Interviewer: What surface of the target does the binder cover?

Designer: The site is a patch of strands and loops on a type 11 methyltransferase from Bacteroidota, possibly a single domain of that protein. The strands mix hydrophobic, polar and charged side chains, and one loop is strongly acidic. All structures and outcomes here are computed, so real binding may differ.

Interviewer: The target's sequence is MKTVEIFKTDVRDEKNACKIIKFLLAKYNNVYKINFDLEDEDNILRVEANRTEIKIRDIIQTVVGLGYRCERIK

The starting binder, a nanobody numbered sequentially along its chain, is QVQLQESGGGLVQAGDSLRLSCAASGRTAGRTPMGWFRQAPGKEREFVAGISRSGGTTHYADFVKGRFTISRDNVKNTVYLQMNSLKPEDTAVYYCAARLAGPDIKYPDEADYWGQGTQVTVSS

Computed backbone of the complex, before any changes:
Amino acid sequence: MKTVEIFKTDVRDEKNACKIIKFLLAKYNNVYKINFDLEDEDNILRVEANRTEIKIRDIIQTVVGLGYRCERIK
Amino acid sequence: QVQLQESGGGLVQAGDSLRLSCAASGRTAGRTPMGWFRQAPGKEREFVAGISRSGGTTHYADFVKGRFTISRDNVKNTVYLQMNSLKPEDTAVYYCAARLAGPDIKYPDEADYWGQGTQVTVSS
């Protein structure tokens, strides 16, 4: 079963988005599919998982730890 | 997360028009690029039209050739497909699709959610 979570961020450019994606993929052993939608006014981070839990609080803490705002869109 | 419900399908004659609707509801409705796909018996599901979250950008399959128009009402979280000049080859089940956060949907594997489909049958 596929699940998807989206997060509002202040990530504004593709280079920083790419770095964050690479960091998150490495941290979670490549179990997620991750992309940004930087054309959205909320600079959306999208995380997709298949048959595994999305660790929402950990992802938020990680993105914040990298220097960005991050909050789950319910 | 997002639930999609299509309506407006039916049986019509060639040359007629139909308007399909897709109501989106759920936790993240309103954050969704959306699109229409169709599937005729024995064929793969194929893209028809897509629309951005805001409605400012639309895309159409080549076979549409100006006959169909996608639009959305973001107050109702509803997407429409106005289908004009219908032909027998437009006969298919039409599916609404949504993706949480871009890009716009152009391929079936880009969709996160699907409706159950609505049958459109065009007789000659």

Each design is compared with the best so far, the incumbent. In the model, does A111Q in the binder's CDR3 tighten or loosen the complex?

Designer: It loosens the modelled complex. Glutamine is longer and more polar than alanine, but neither this design nor the starting one has a reliable placement on the target, so contacts cannot explain the loss.

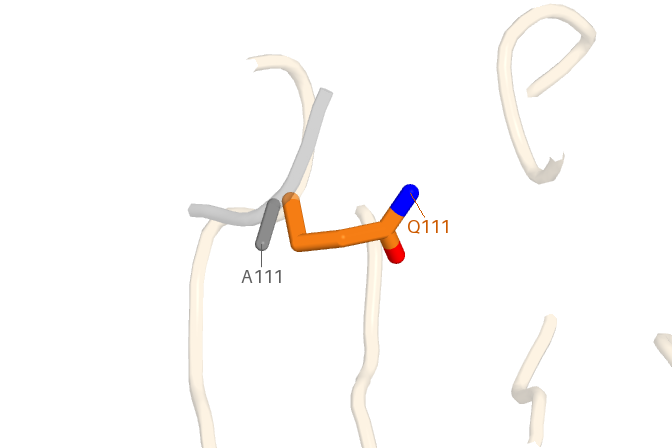
A111Q has no target residue near enough to draw; close-ups show the old side chain in gray, the new in orange and target residues in blue. Each close-up shows one of several predicted models, with close polar atoms joined by dashes; a bond that most other predictions lack is treated as absent in the text.

Interviewer: Does R27S in CDR1 strengthen or weaken the predicted complex?

Designer: It does neither. The serine hydrogen-bonds to the backbone of the target's K74, whereas the arginine had no dependable position. That bond brings no overall advantage, and R27 stays.

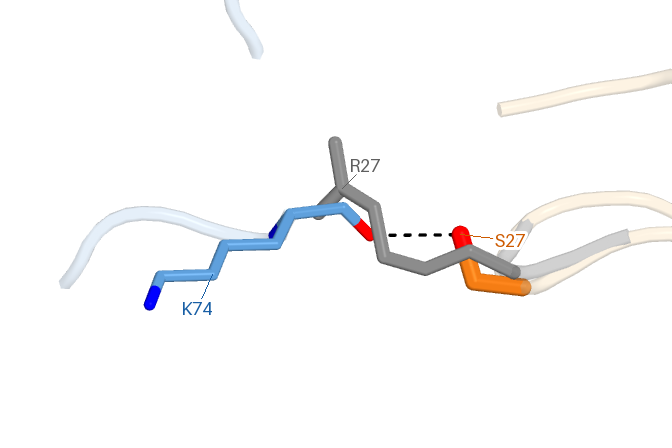
R27S beside the target's K74, with the old binder laid onto the new pose.

Interviewer: How would you classify R53H in CDR2: affinity-enhancing, affinity-reducing or neutral?

Designer: Neutral, as predicted. Histidine gives up arginine's reach and most of its positive charge, but the binder's placement is uncertain with either.

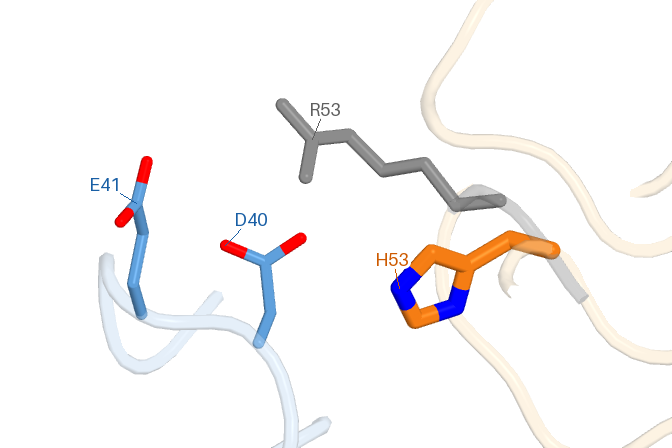
R53H with the target's D40 and E41.

Interviewer: Would A101W in CDR3 be a step backward?

Designer: Yes, predicted binding worsens. Tryptophan may need more room than this position offers, though that is a guess while the docking remains unsettled.

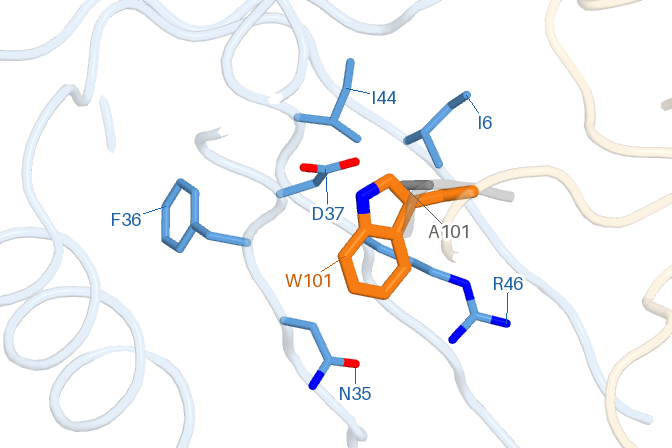
A101W among the target's I6, N35, D37, I44 and R46.

Interviewer: Does R31L in CDR1 lose or gain affinity relative to the incumbent?

Designer: It loses predicted affinity. Removing a positive charge could be costly against an acidic site, but neither design has a trustworthy pose to confirm that.

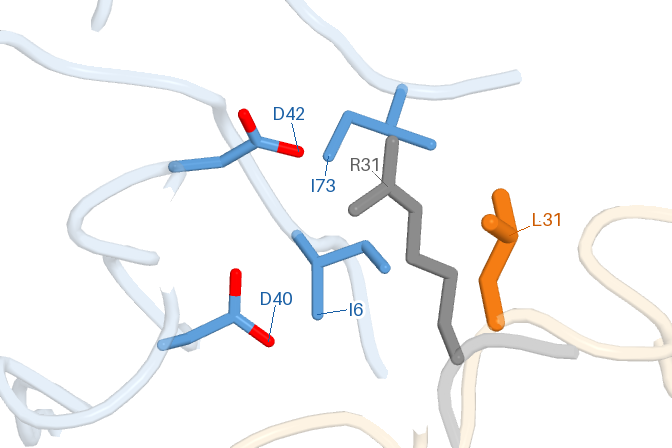
R31L with the target's I6, D40, D42 and I73.

Interviewer: Does G102K in CDR3 tighten or loosen the complex?

Designer: It loosens it in the model, so adding positive charge is not enough in itself. Lysine also adds bulk and restricts the backbone, but with the docking still unresolved, the cause is unclear.

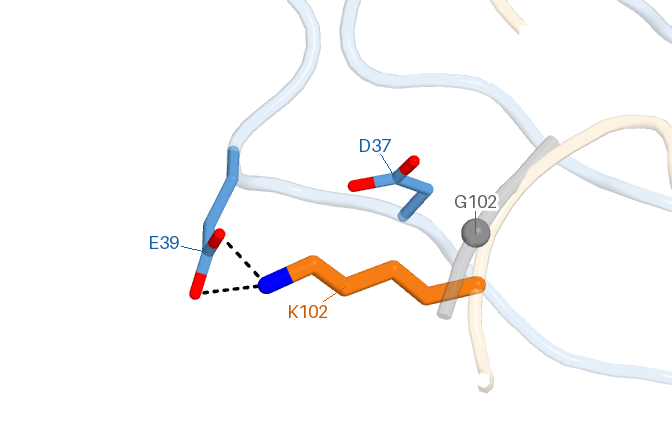
G102K near the target's D37 and E39.

Interviewer: Does P33A in CDR1 strengthen or weaken it?

Designer: It strengthens the predicted complex and becomes the incumbent. The binder now takes up a recognizable pose, although A33 itself makes no consistent contact with the target. I infer an indirect effect: removing proline's ring may let the binder's loops settle differently.

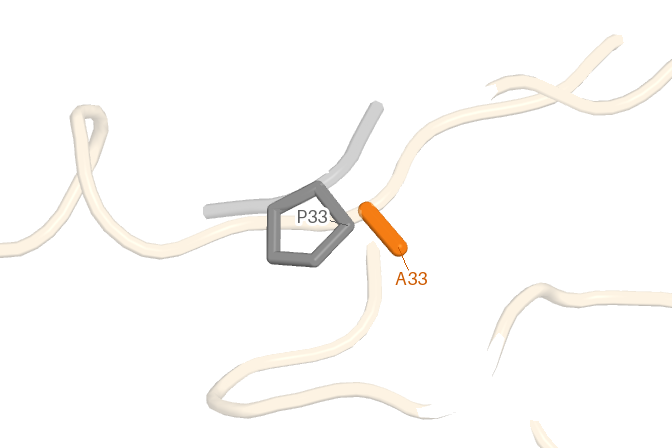
P33A, with no target residue close enough to draw.

Interviewer: With A33 carried forward, how do you classify P103I in CDR3?

Designer: Affinity-reducing in the prediction. The proline grazes the target's N35, while isoleucine finds no lasting contact. The hydrogen bonds to N35 from the binder's R99 and the backbone of its G102 also disappear. Proline may hold the loop in a shape that supports them.

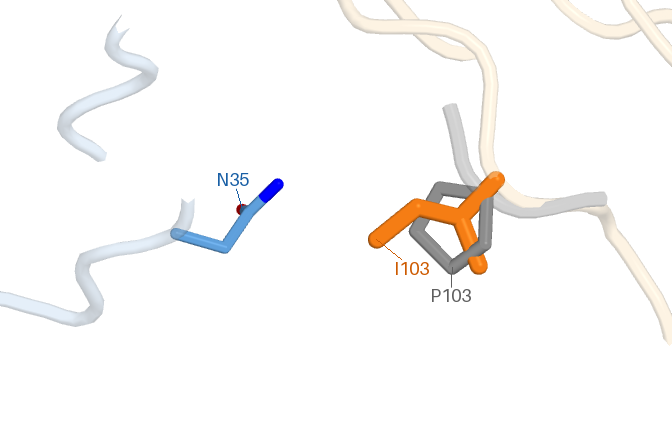
P103I beside the target's N35.

Interviewer: Would P103D be a step backward?

Designer: Yes, modelled binding worsens. The light touch on the target's N35 gives way to an uncertain placement of the whole binder. Since a hydrophobic and an acidic replacement both do worse, the shared loss of proline's rigidity is a plausible cause.

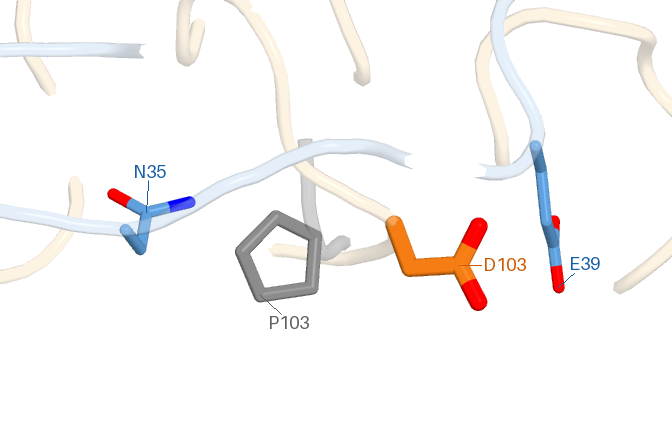
P103D with the target's N35 and E39.

Interviewer: Does A101V lose or gain affinity?

Designer: It is predicted to lose affinity. The incumbent's alanine rests against the target's I44 and R46, and with valine the pose is no longer reliable. Taken with the tryptophan result, this suggests little room for a larger side chain.

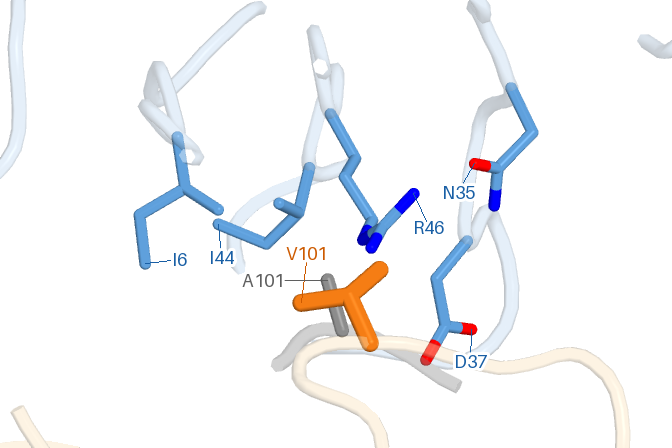
A101V among the target's I6, N35, D37, I44 and R46.

Interviewer: Does A111S tighten or loosen the complex?

Designer: Neither; the modelled complex holds about as well as before. Alanine and serine both hydrogen-bond to the target's K2 through their own backbone, so the added hydroxyl seems to contribute little. A111 stays.

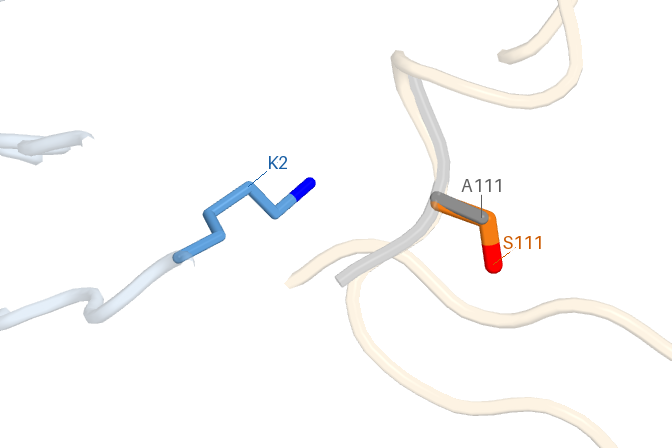
A111S beside the target's K2.

Interviewer: Does T28R in CDR1 strengthen or weaken the complex?

Designer: It strengthens it in the prediction, and this design becomes the incumbent. Threonine only brushes the target's I6, I73 and K74. Arginine lies against them, forms a salt bridge with the target's E5 and hydrogen-bonds to the backbone of its V4. The binder's G102 also gains a backbone hydrogen bond to the target's D37. A long side chain with a charged tip seems to suit this mixed surface.

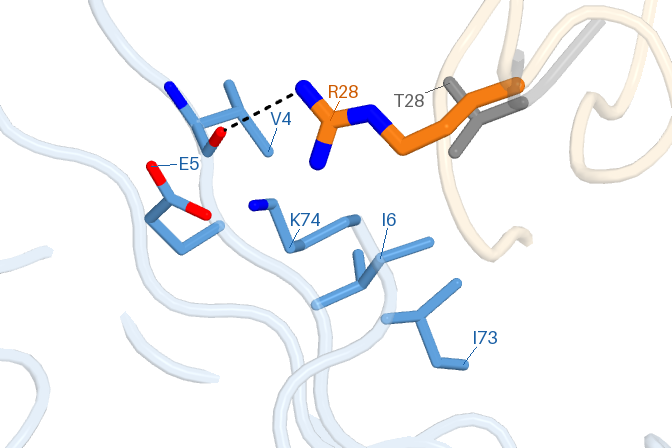
T28R with the target's V4, E5, I6, I73 and K74.

Interviewer: The incumbent now carries A33 and R28. How do you classify D112N in CDR3?

Designer: Strongly affinity-reducing, by the prediction. Aspartate forms salt bridges with the target's K2 and R46, while asparagine manages just a hydrogen bond to R46. The binder's R28 and R31 also lose packing contacts, and new hydrogen bonds elsewhere do not compensate. The negative charge appears to be worth far more than any repulsion from the target's nearby E48.

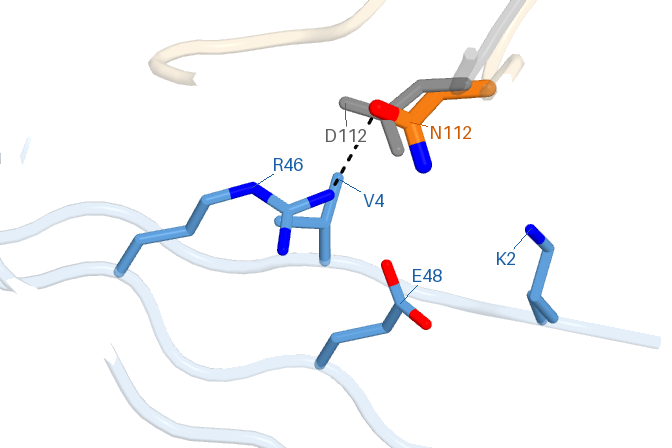
D112N with the target's K2, V4, R46 and E48.

Interviewer: Would L100N in CDR3 be a step backward?

Designer: Yes, predicted binding worsens sharply. Leucine nestles against the target's V4 and I6. Asparagine keeps the I6 contact and the backbone hydrogen bond to the target's R46, but loses V4. The bonds from the binder's R99 and G102 to the target's N35 go too. A polar amide probably suits this hydrophobic patch poorly and anchors the loop less well.

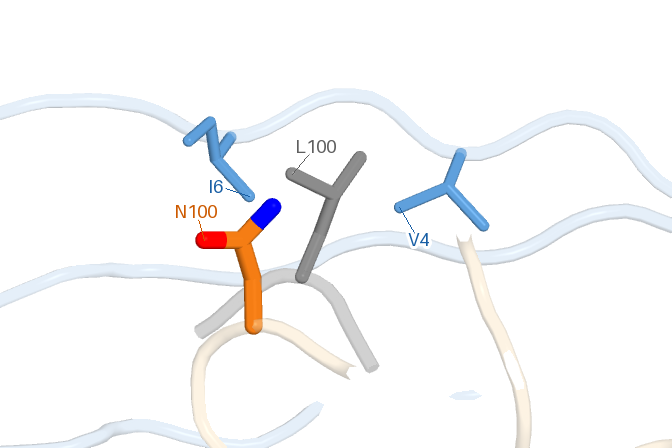
L100N against the target's V4 and I6.

Interviewer: Does R28K lose or gain affinity?

Designer: Neither, in the model. Lysine still lies against the target's I6 and K74 but gives up the contacts with V4, E5 and I73. In the binder's CDR3, A101 gains a backbone hydrogen bond to the target's N35, while G102 loses its bond to D37. The even result suggests that length and positive charge matter more than arginine's particular bonds. R28 stays.

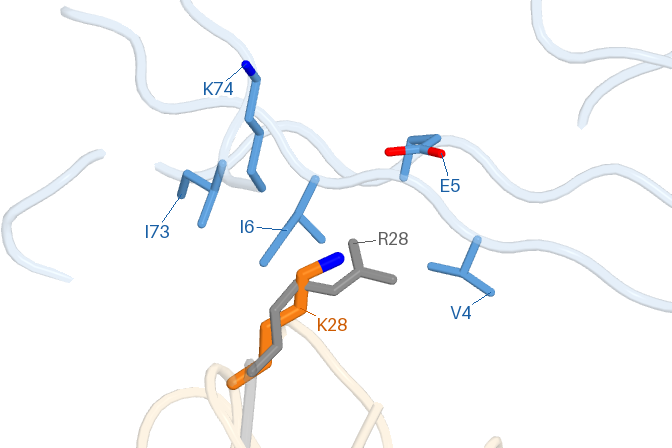
R28K with the target's V4, E5, I6, I73 and K74.

Interviewer: Does A101G tighten or loosen the complex?

Designer: It tightens the modelled complex greatly and becomes the incumbent. Where alanine pressed on the target's I44 and R46, glycine only skims them, along with I6, N35 and D37. Elsewhere, the binder's S52 gains a hydrogen bond to the target's E39, P103 settles against the target's D37, and R28 bonds to the backbone of the target's I73. The binder's R31 loses a salt bridge to D40, and G102 its bond to D37. I infer that even a methyl group crowds this spot, which fits the valine and tryptophan results, though glycine's flexibility may help too.

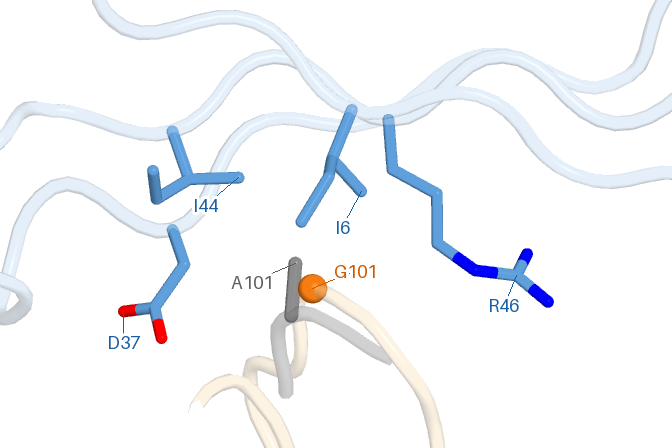
A101G among the target's I6, D37, I44 and R46.

Interviewer: Which design is best overall?

Designer: The one combining T28R, P33A and A101G. It has a confidently predicted interface and is expected to bind far better than the start. Its sequence is QVQLQESGGGLVQAGDSLRLSCAASGRRAGRTAMGWFRQAPGKEREFVAGISRSGGTTHYADFVKGRFTISRDNVKNTVYLQMNSLKPEDTAVYYCAARLGGPDIKYPDEADYWGQGTQVTVSS

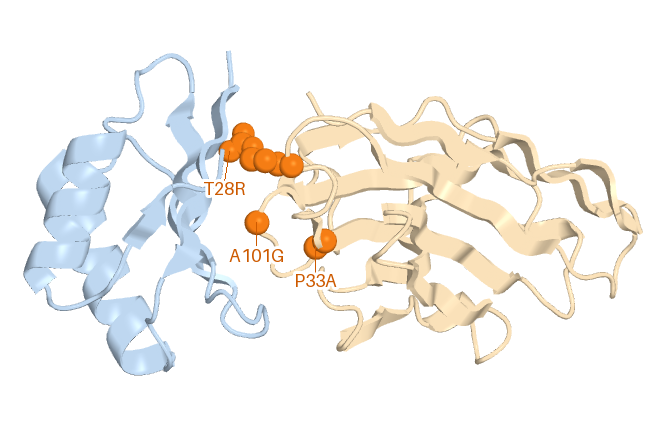
The whole final complex, with the target in pale blue, the binder in pale orange and side chains that differ from the start as orange spheres.

Interviewer: What does this target want from a binder?

Designer: In CDR3, the predictions favor a hydrophobic L100 against the target's V4 and I6, and a negative D112 paired with its K2 and R46. They favor glycine at binder position 101, followed by G102 and P103, with R99 and the G102 backbone bonding to the target's N35.

In CDR1, they favor a long, positive side chain at 28, reaching the target's I6 and K74, and alanine over proline at 33. The binder's R31 contacts the target's I6 and I73 and pairs with its D42. CDR2 meets the same acidic loop: R53 pairs with the target's D40 and E41, although histidine was neutral before the pose settled, and S52, S54 and T57 hydrogen-bond to its E39.

The predictions argue against bulk at 101 or 102, replacing the proline at 103, leucine at 31 and glutamine at 111. Above all, they disfavor making position 100 polar or removing the charge at 112.